Engineer: The target is a peptidase C51 domain-containing protein, and the site is a patch of strands and neighbouring loops.

Target sequence: MTLDEFVKKYNGKKVDFDGRYGAQCVDLFRQYCSDVLNIPQPAGVTGAREFYTEYEKKPVEVKYLQKLPYPENKPIAGDVVIFDKMRGNPYGHIAIVIAADKNYIKVLEQDGYAQTGTKFAYWKYTHVLGFLRKREEA

Starting minibinder, 65 residues: FIDSFDLSEKDKEALRNYYNMVHDPDGIKTLDEKQFNAAKSAFKKLKEKYGSEEYEKIYDKYFTE

Analyst: The target's strands supply Y104, K106 and F120 through W123, and its loops supply M86, R87, K124, T126 and H127. All structures and outcomes here are computed predictions, untested by experiment. Each candidate is made from, and compared with, the best design so far, the incumbent.

Engineer: What does F36I+F63Y do to the binder?

Analyst: It underperforms in silico. At the start, F36 in helix 2 rests against target Y104 and Y122, and loop residue F63 has a backbone hydrogen bond with target N103. The candidate cannot be placed confidently, so its contacts are unknown.

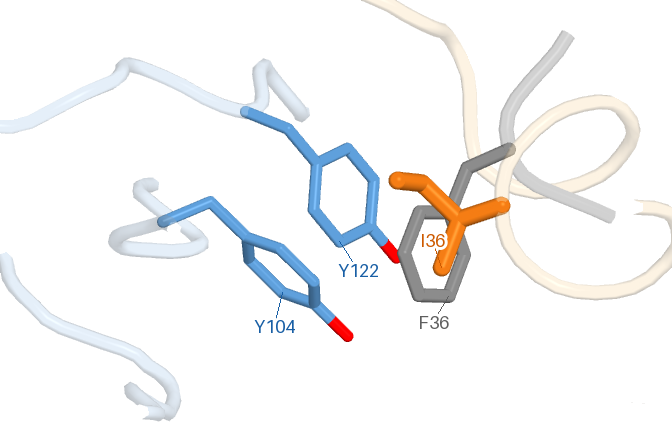
F36I beside target Y104 and Y122, with the old side chain gray, the new one orange and target residues blue. These views use one predicted model apiece and draw its polar contacts as dashes; only those that persist from model to model count as bonds in the text.

Engineer: What about M21L+I28W?

Analyst: By the model, it is less likely to bind. M21 in helix 1 originally meets target K124, and loop residue I28 meets target M86. Tryptophan may be too bulky there, but no reliable pose emerges to show it.

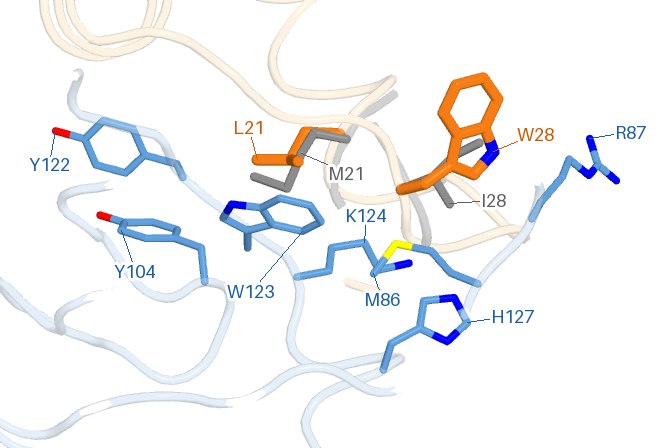
M21L+I28W near target M86, R87 and K124.

Engineer: And M21F+F36W?

Analyst: It outperforms the start in silico and becomes the incumbent. Where methionine meets only target K124, F21 also reaches Y104, Y122 and W123, while W36 keeps both target tyrosines. Broader aromatic packing plausibly outweighs the losses: hydrogen bonds from binder Y18 and Y59 to target N103, and binder E33's contact with target F120.

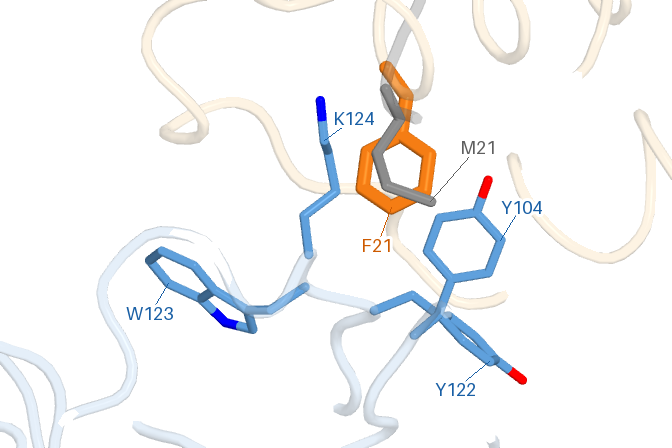
M21F among target Y104, Y122, W123 and K124.

Engineer: How does I28M+E33I fare?

Analyst: It underperforms in silico, with no dependable pose. The incumbent's I28 touches target M86, and E33 in helix 2 forms a salt bridge with target K106. Isoleucine cannot pair with that charge, which may contribute.

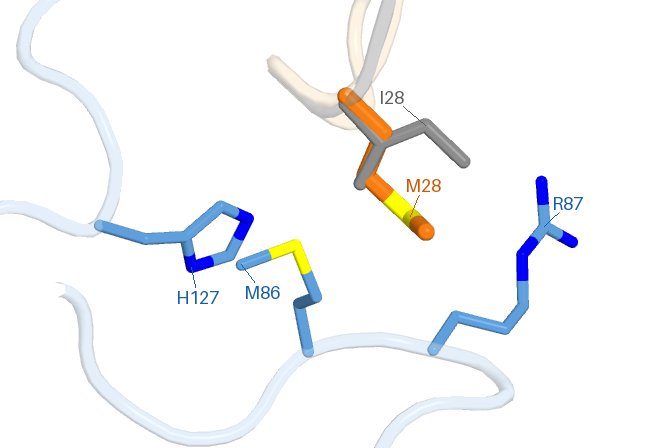
I28M near target M86, R87 and H127.

Engineer: What happens with F21I+L31I?

Analyst: The model finds it far less likely to bind and leaves its placement uncertain. Isoleucine lacks F21's broad ring. Loop residue L31 hydrogen-bonds to target Y122 backbone to backbone, and branching close to the main chain might disturb that pairing.

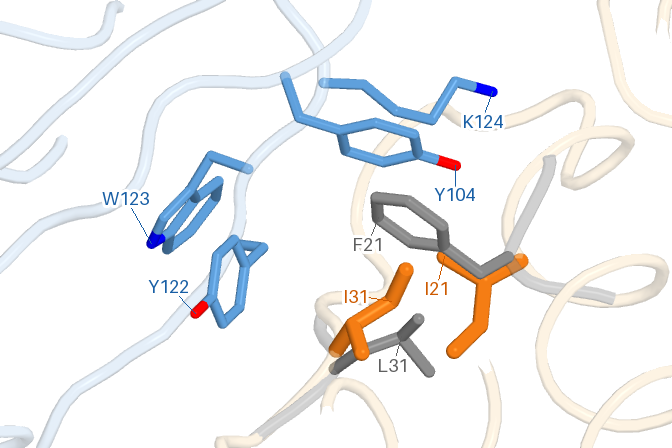
F21I+L31I with target Y104, Y122, W123 and K124.

Engineer: And L31Q+E33R?

Analyst: It underperforms heavily in silico, without a trustworthy pose. Arginine puts a positive charge where E33 pairs with target K106, so repulsion is plausible. Glutamine could in principle keep L31's backbone bond, and its effect cannot be separated.

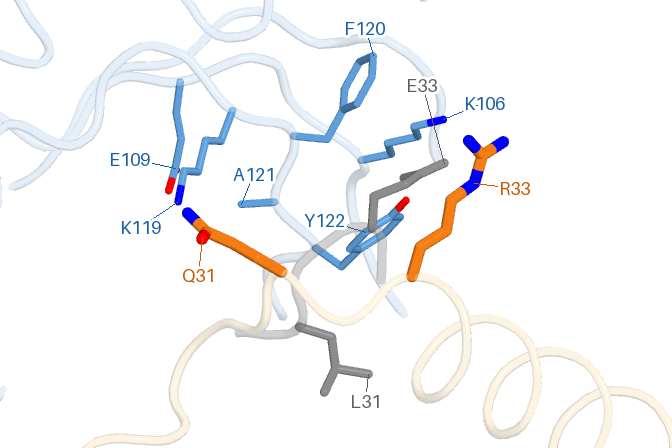
L31Q+E33R near target K106, F120 and Y122.

Engineer: What does F21V+D24W give?

Analyst: A candidate much less likely to bind, by the model, and no clear arrangement on the target. Valine probably cannot span the surface F21 covers, and tryptophan may distort the loop where D24 has a backbone hydrogen bond with target K124.

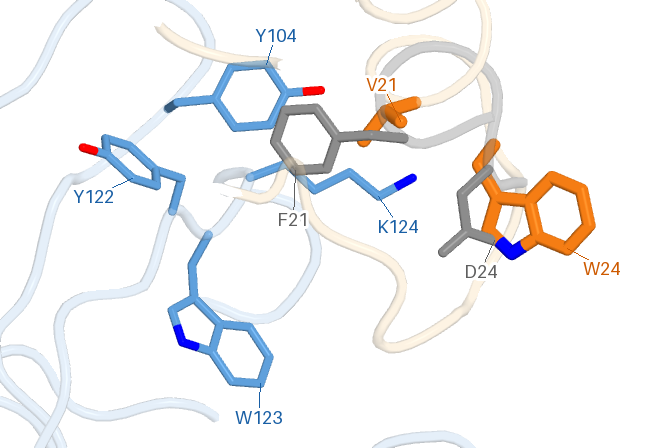
F21V+D24W beside target Y104, Y122, W123 and K124.

Engineer: How about Y18Q+D32N?

Analyst: It comes out about level in silico, so the incumbent stays. Y18 in helix 1 only grazes target Y104, and glutamine makes no lasting contact. Loop position 32 brushes target F120 and Y122 with either side chain, so little changes at the interface.

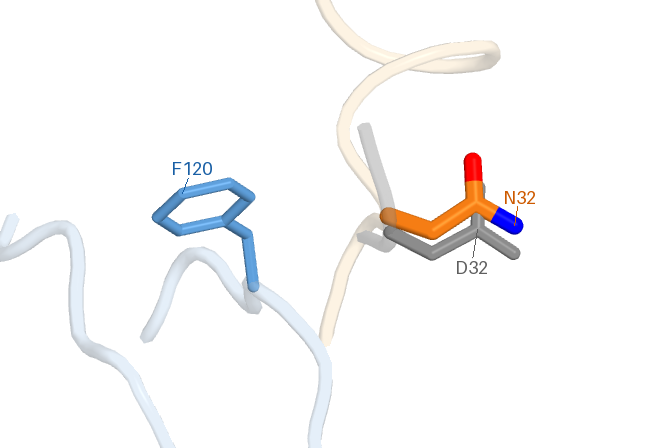
D32N beside target F120.

Engineer: And Y18F+D32S?

Analyst: This one outperforms in silico, and both substitutions carry forward. F18 settles against target Y104, perhaps because a ring without the hydroxyl is easier to bury. S32 remains as peripheral as the aspartate, while binder E33 regains target F120. Neither substitution can take the credit alone.

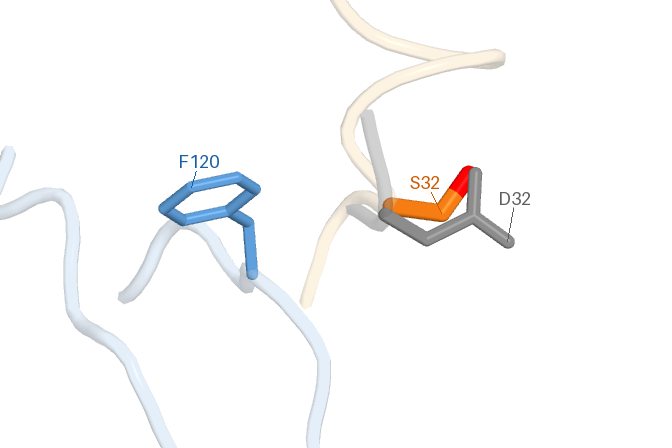
D32S beside target F120.

Engineer: What comes of F1M+K61E?

Analyst: By the model, it is far more likely to bind, and it becomes the incumbent. Neither position 1, at the chain's start, nor position 61, in helix 3, holds a stable contact with the target before or after. The contacts do not explain this gain.

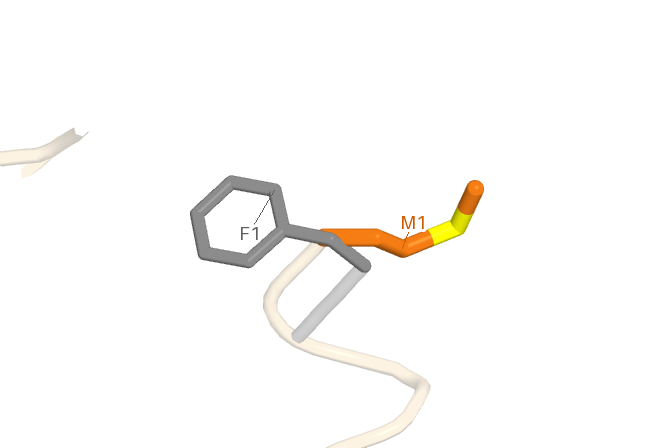
F1M, with no target residue close enough to draw.

Engineer: What about F21L+L31Y?

Analyst: It underperforms by a wide margin in silico and cannot be positioned reliably. Leucine is hydrophobic but lacks the flat face F21 offers the target's aromatic residues. Tyrosine might also unsettle position 31's backbone pairing with target Y122.

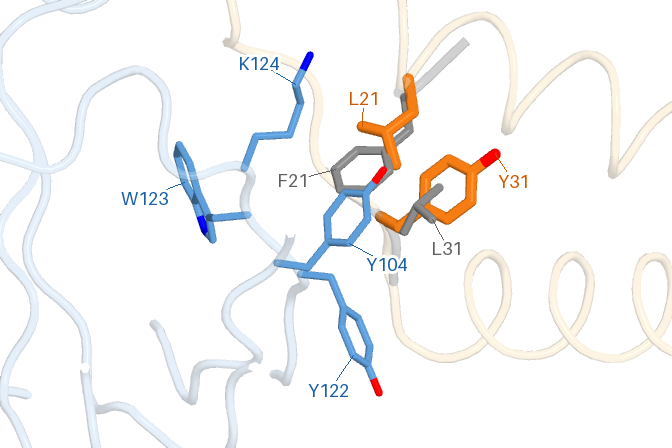
F21L+L31Y with target Y104, Y122, W123 and K124.

Engineer: And F18M+F63V?

Analyst: Binding is much less likely, by the model. M18 gives up F18's packing against target Y104, and binder E65 stops lying against target K124. Position 63 goes from skimming Y104 to a backbone hydrogen bond with it, apparently too little compensation.

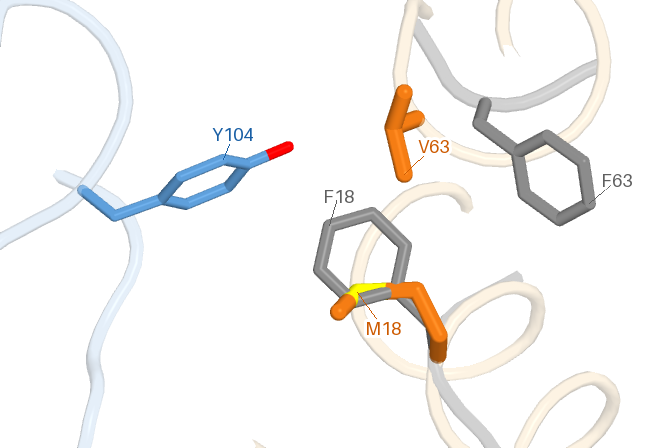
F18M+F63V around target Y104.

Engineer: How does V22G+E33A do?

Analyst: It underperforms sharply in silico. G22 keeps the backbone hydrogen bond with target K124 but loses valine's contact with Y104, and glycine may also loosen helix 1. A33 still touches target F120 but forfeits the K106 salt bridge. Either loss could matter.

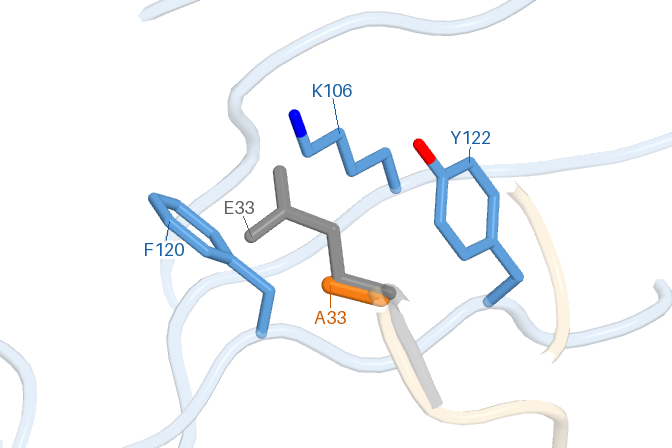
E33A near target K106, F120 and Y122.

Engineer: What about W36F+E65F?

Analyst: The model rates it far less likely to bind. The smaller ring at 36 keeps target Y122 but loses Y104. At the binder's end, F65 lies against target K124 as glutamate does, but cannot form its salt bridge, suggesting that reach, charge or both count.

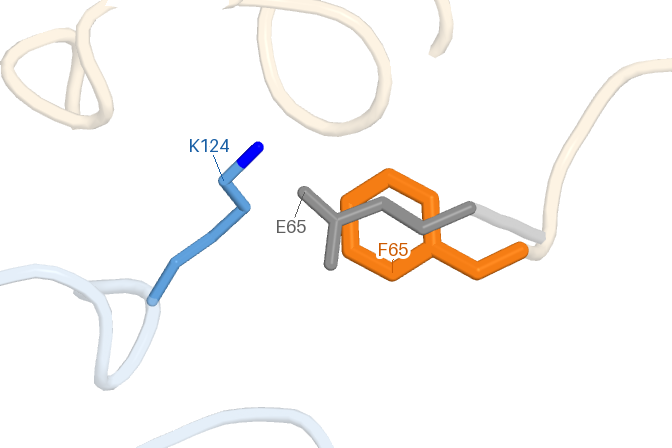
E65F beside target K124.

Engineer: And F21M+W36F?

Analyst: Restoring these starting residues greatly underperforms in silico. M21 keeps target Y104 and K124 but loses Y122 and W123, F36 loses Y104, and binder E65 no longer rests against K124. This supports the inference that the larger aromatic pair covers the patch better.

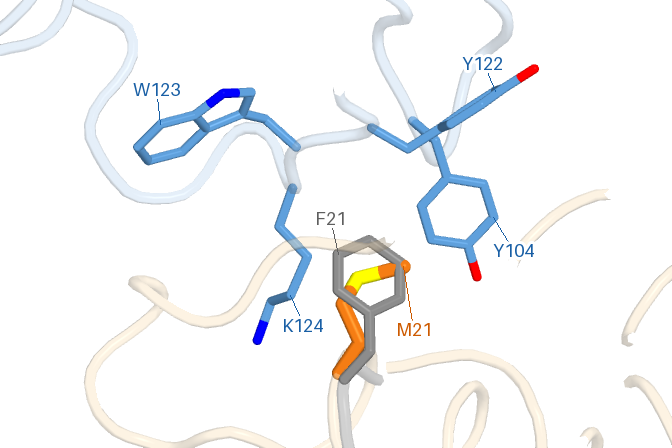
F21M among target Y104, Y122, W123 and K124.

Engineer: What does G27Q+F63V do?

Analyst: It is much less likely to bind, by the model. Where glycine only skims the target, Q27 packs against and hydrogen-bonds to K124 and T126, and adds a backbone bond with H127. Position 63 stays marginal. However, target K124 loses its bond with binder D24 and its packing with E65, so the new contacts may come at the cost of a loop shape that glycine permits.

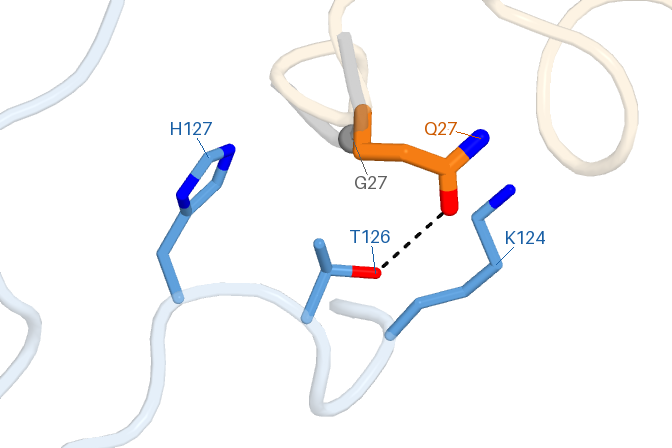
G27Q near target K124, T126 and H127.

Engineer: How about I28W+E65W?

Analyst: In silico it underperforms severely, with no credible pose. Tryptophan may crowd the spot where I28 meets target M86, and it cannot replace E65's charge pairing with target K124.

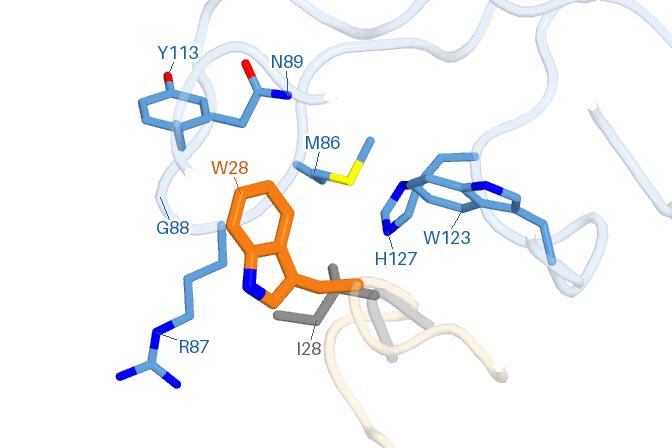
I28W near target M86, R87, W123 and H127.

Engineer: And F21M+E65M?

Analyst: By the model, binding is far less likely. M21 keeps target Y104 and K124 and gains a backbone hydrogen bond with the lysine, but loses Y122 and W123. M65 hardly reaches K124, and the salt bridge is gone. Lost ring packing and lost charge may both contribute.

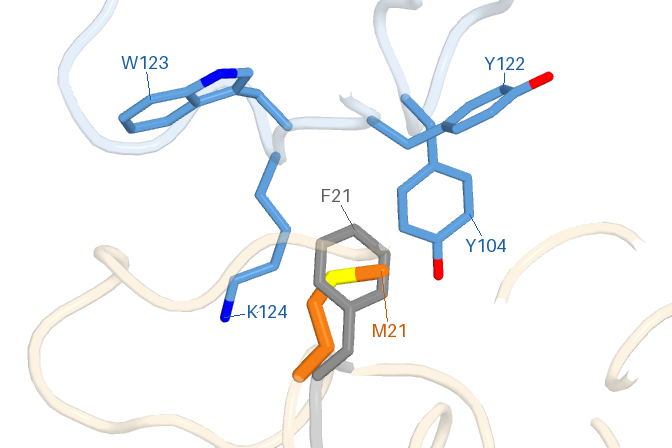
F21M with target Y104, Y122, W123 and K124.

Engineer: Which design is best overall?

Analyst: The one carrying F1M+Y18F+M21F+D32S+F36W+K61E. It far outperforms the start in silico, and its interface is predicted with confidence.

Final sequence: MIDSFDLSEKDKEALRNFYNFVHDPDGIKTLSEKQWNAAKSAFKKLKEKYGSEEYEKIYDEYFTE

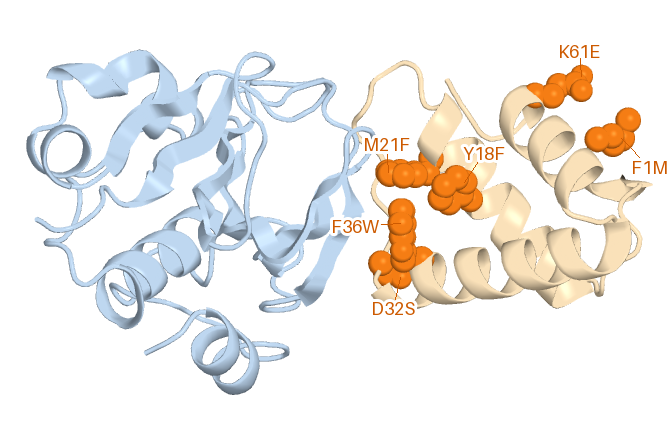
The final complex, with the target pale blue, the binder pale orange and side chains that differ from the start as orange spheres.

Engineer: What does this target want from a binder?

Analyst: The predictions favor aromatic side chains over the target's aromatic patch: F21 spanning Y104, Y122, W123 and K124, W36 against both tyrosines, and F18, joined by the small hydrophobic V22, against Y104. Around these they favor acids facing the target's basic residues, pairing D26 with R87, E33 with K106 and E65 with K124.

In the favored binder loop, I28 and T30 rest on target M86 and W123 respectively, and backbone hydrogen bonds link D24, D26 and L31 to target K124, H127 and Y122. M1 and E61 are favored together, for reasons the interface does not reveal.

Because the substitutions come in pairs, rules for single positions remain inferences. Still, the predictions favor keeping the loop's glycine and avoiding non-aromatic residues at 21, smaller side chains at 36, tryptophan at 28 and loss of the negative charge at 33 or 65.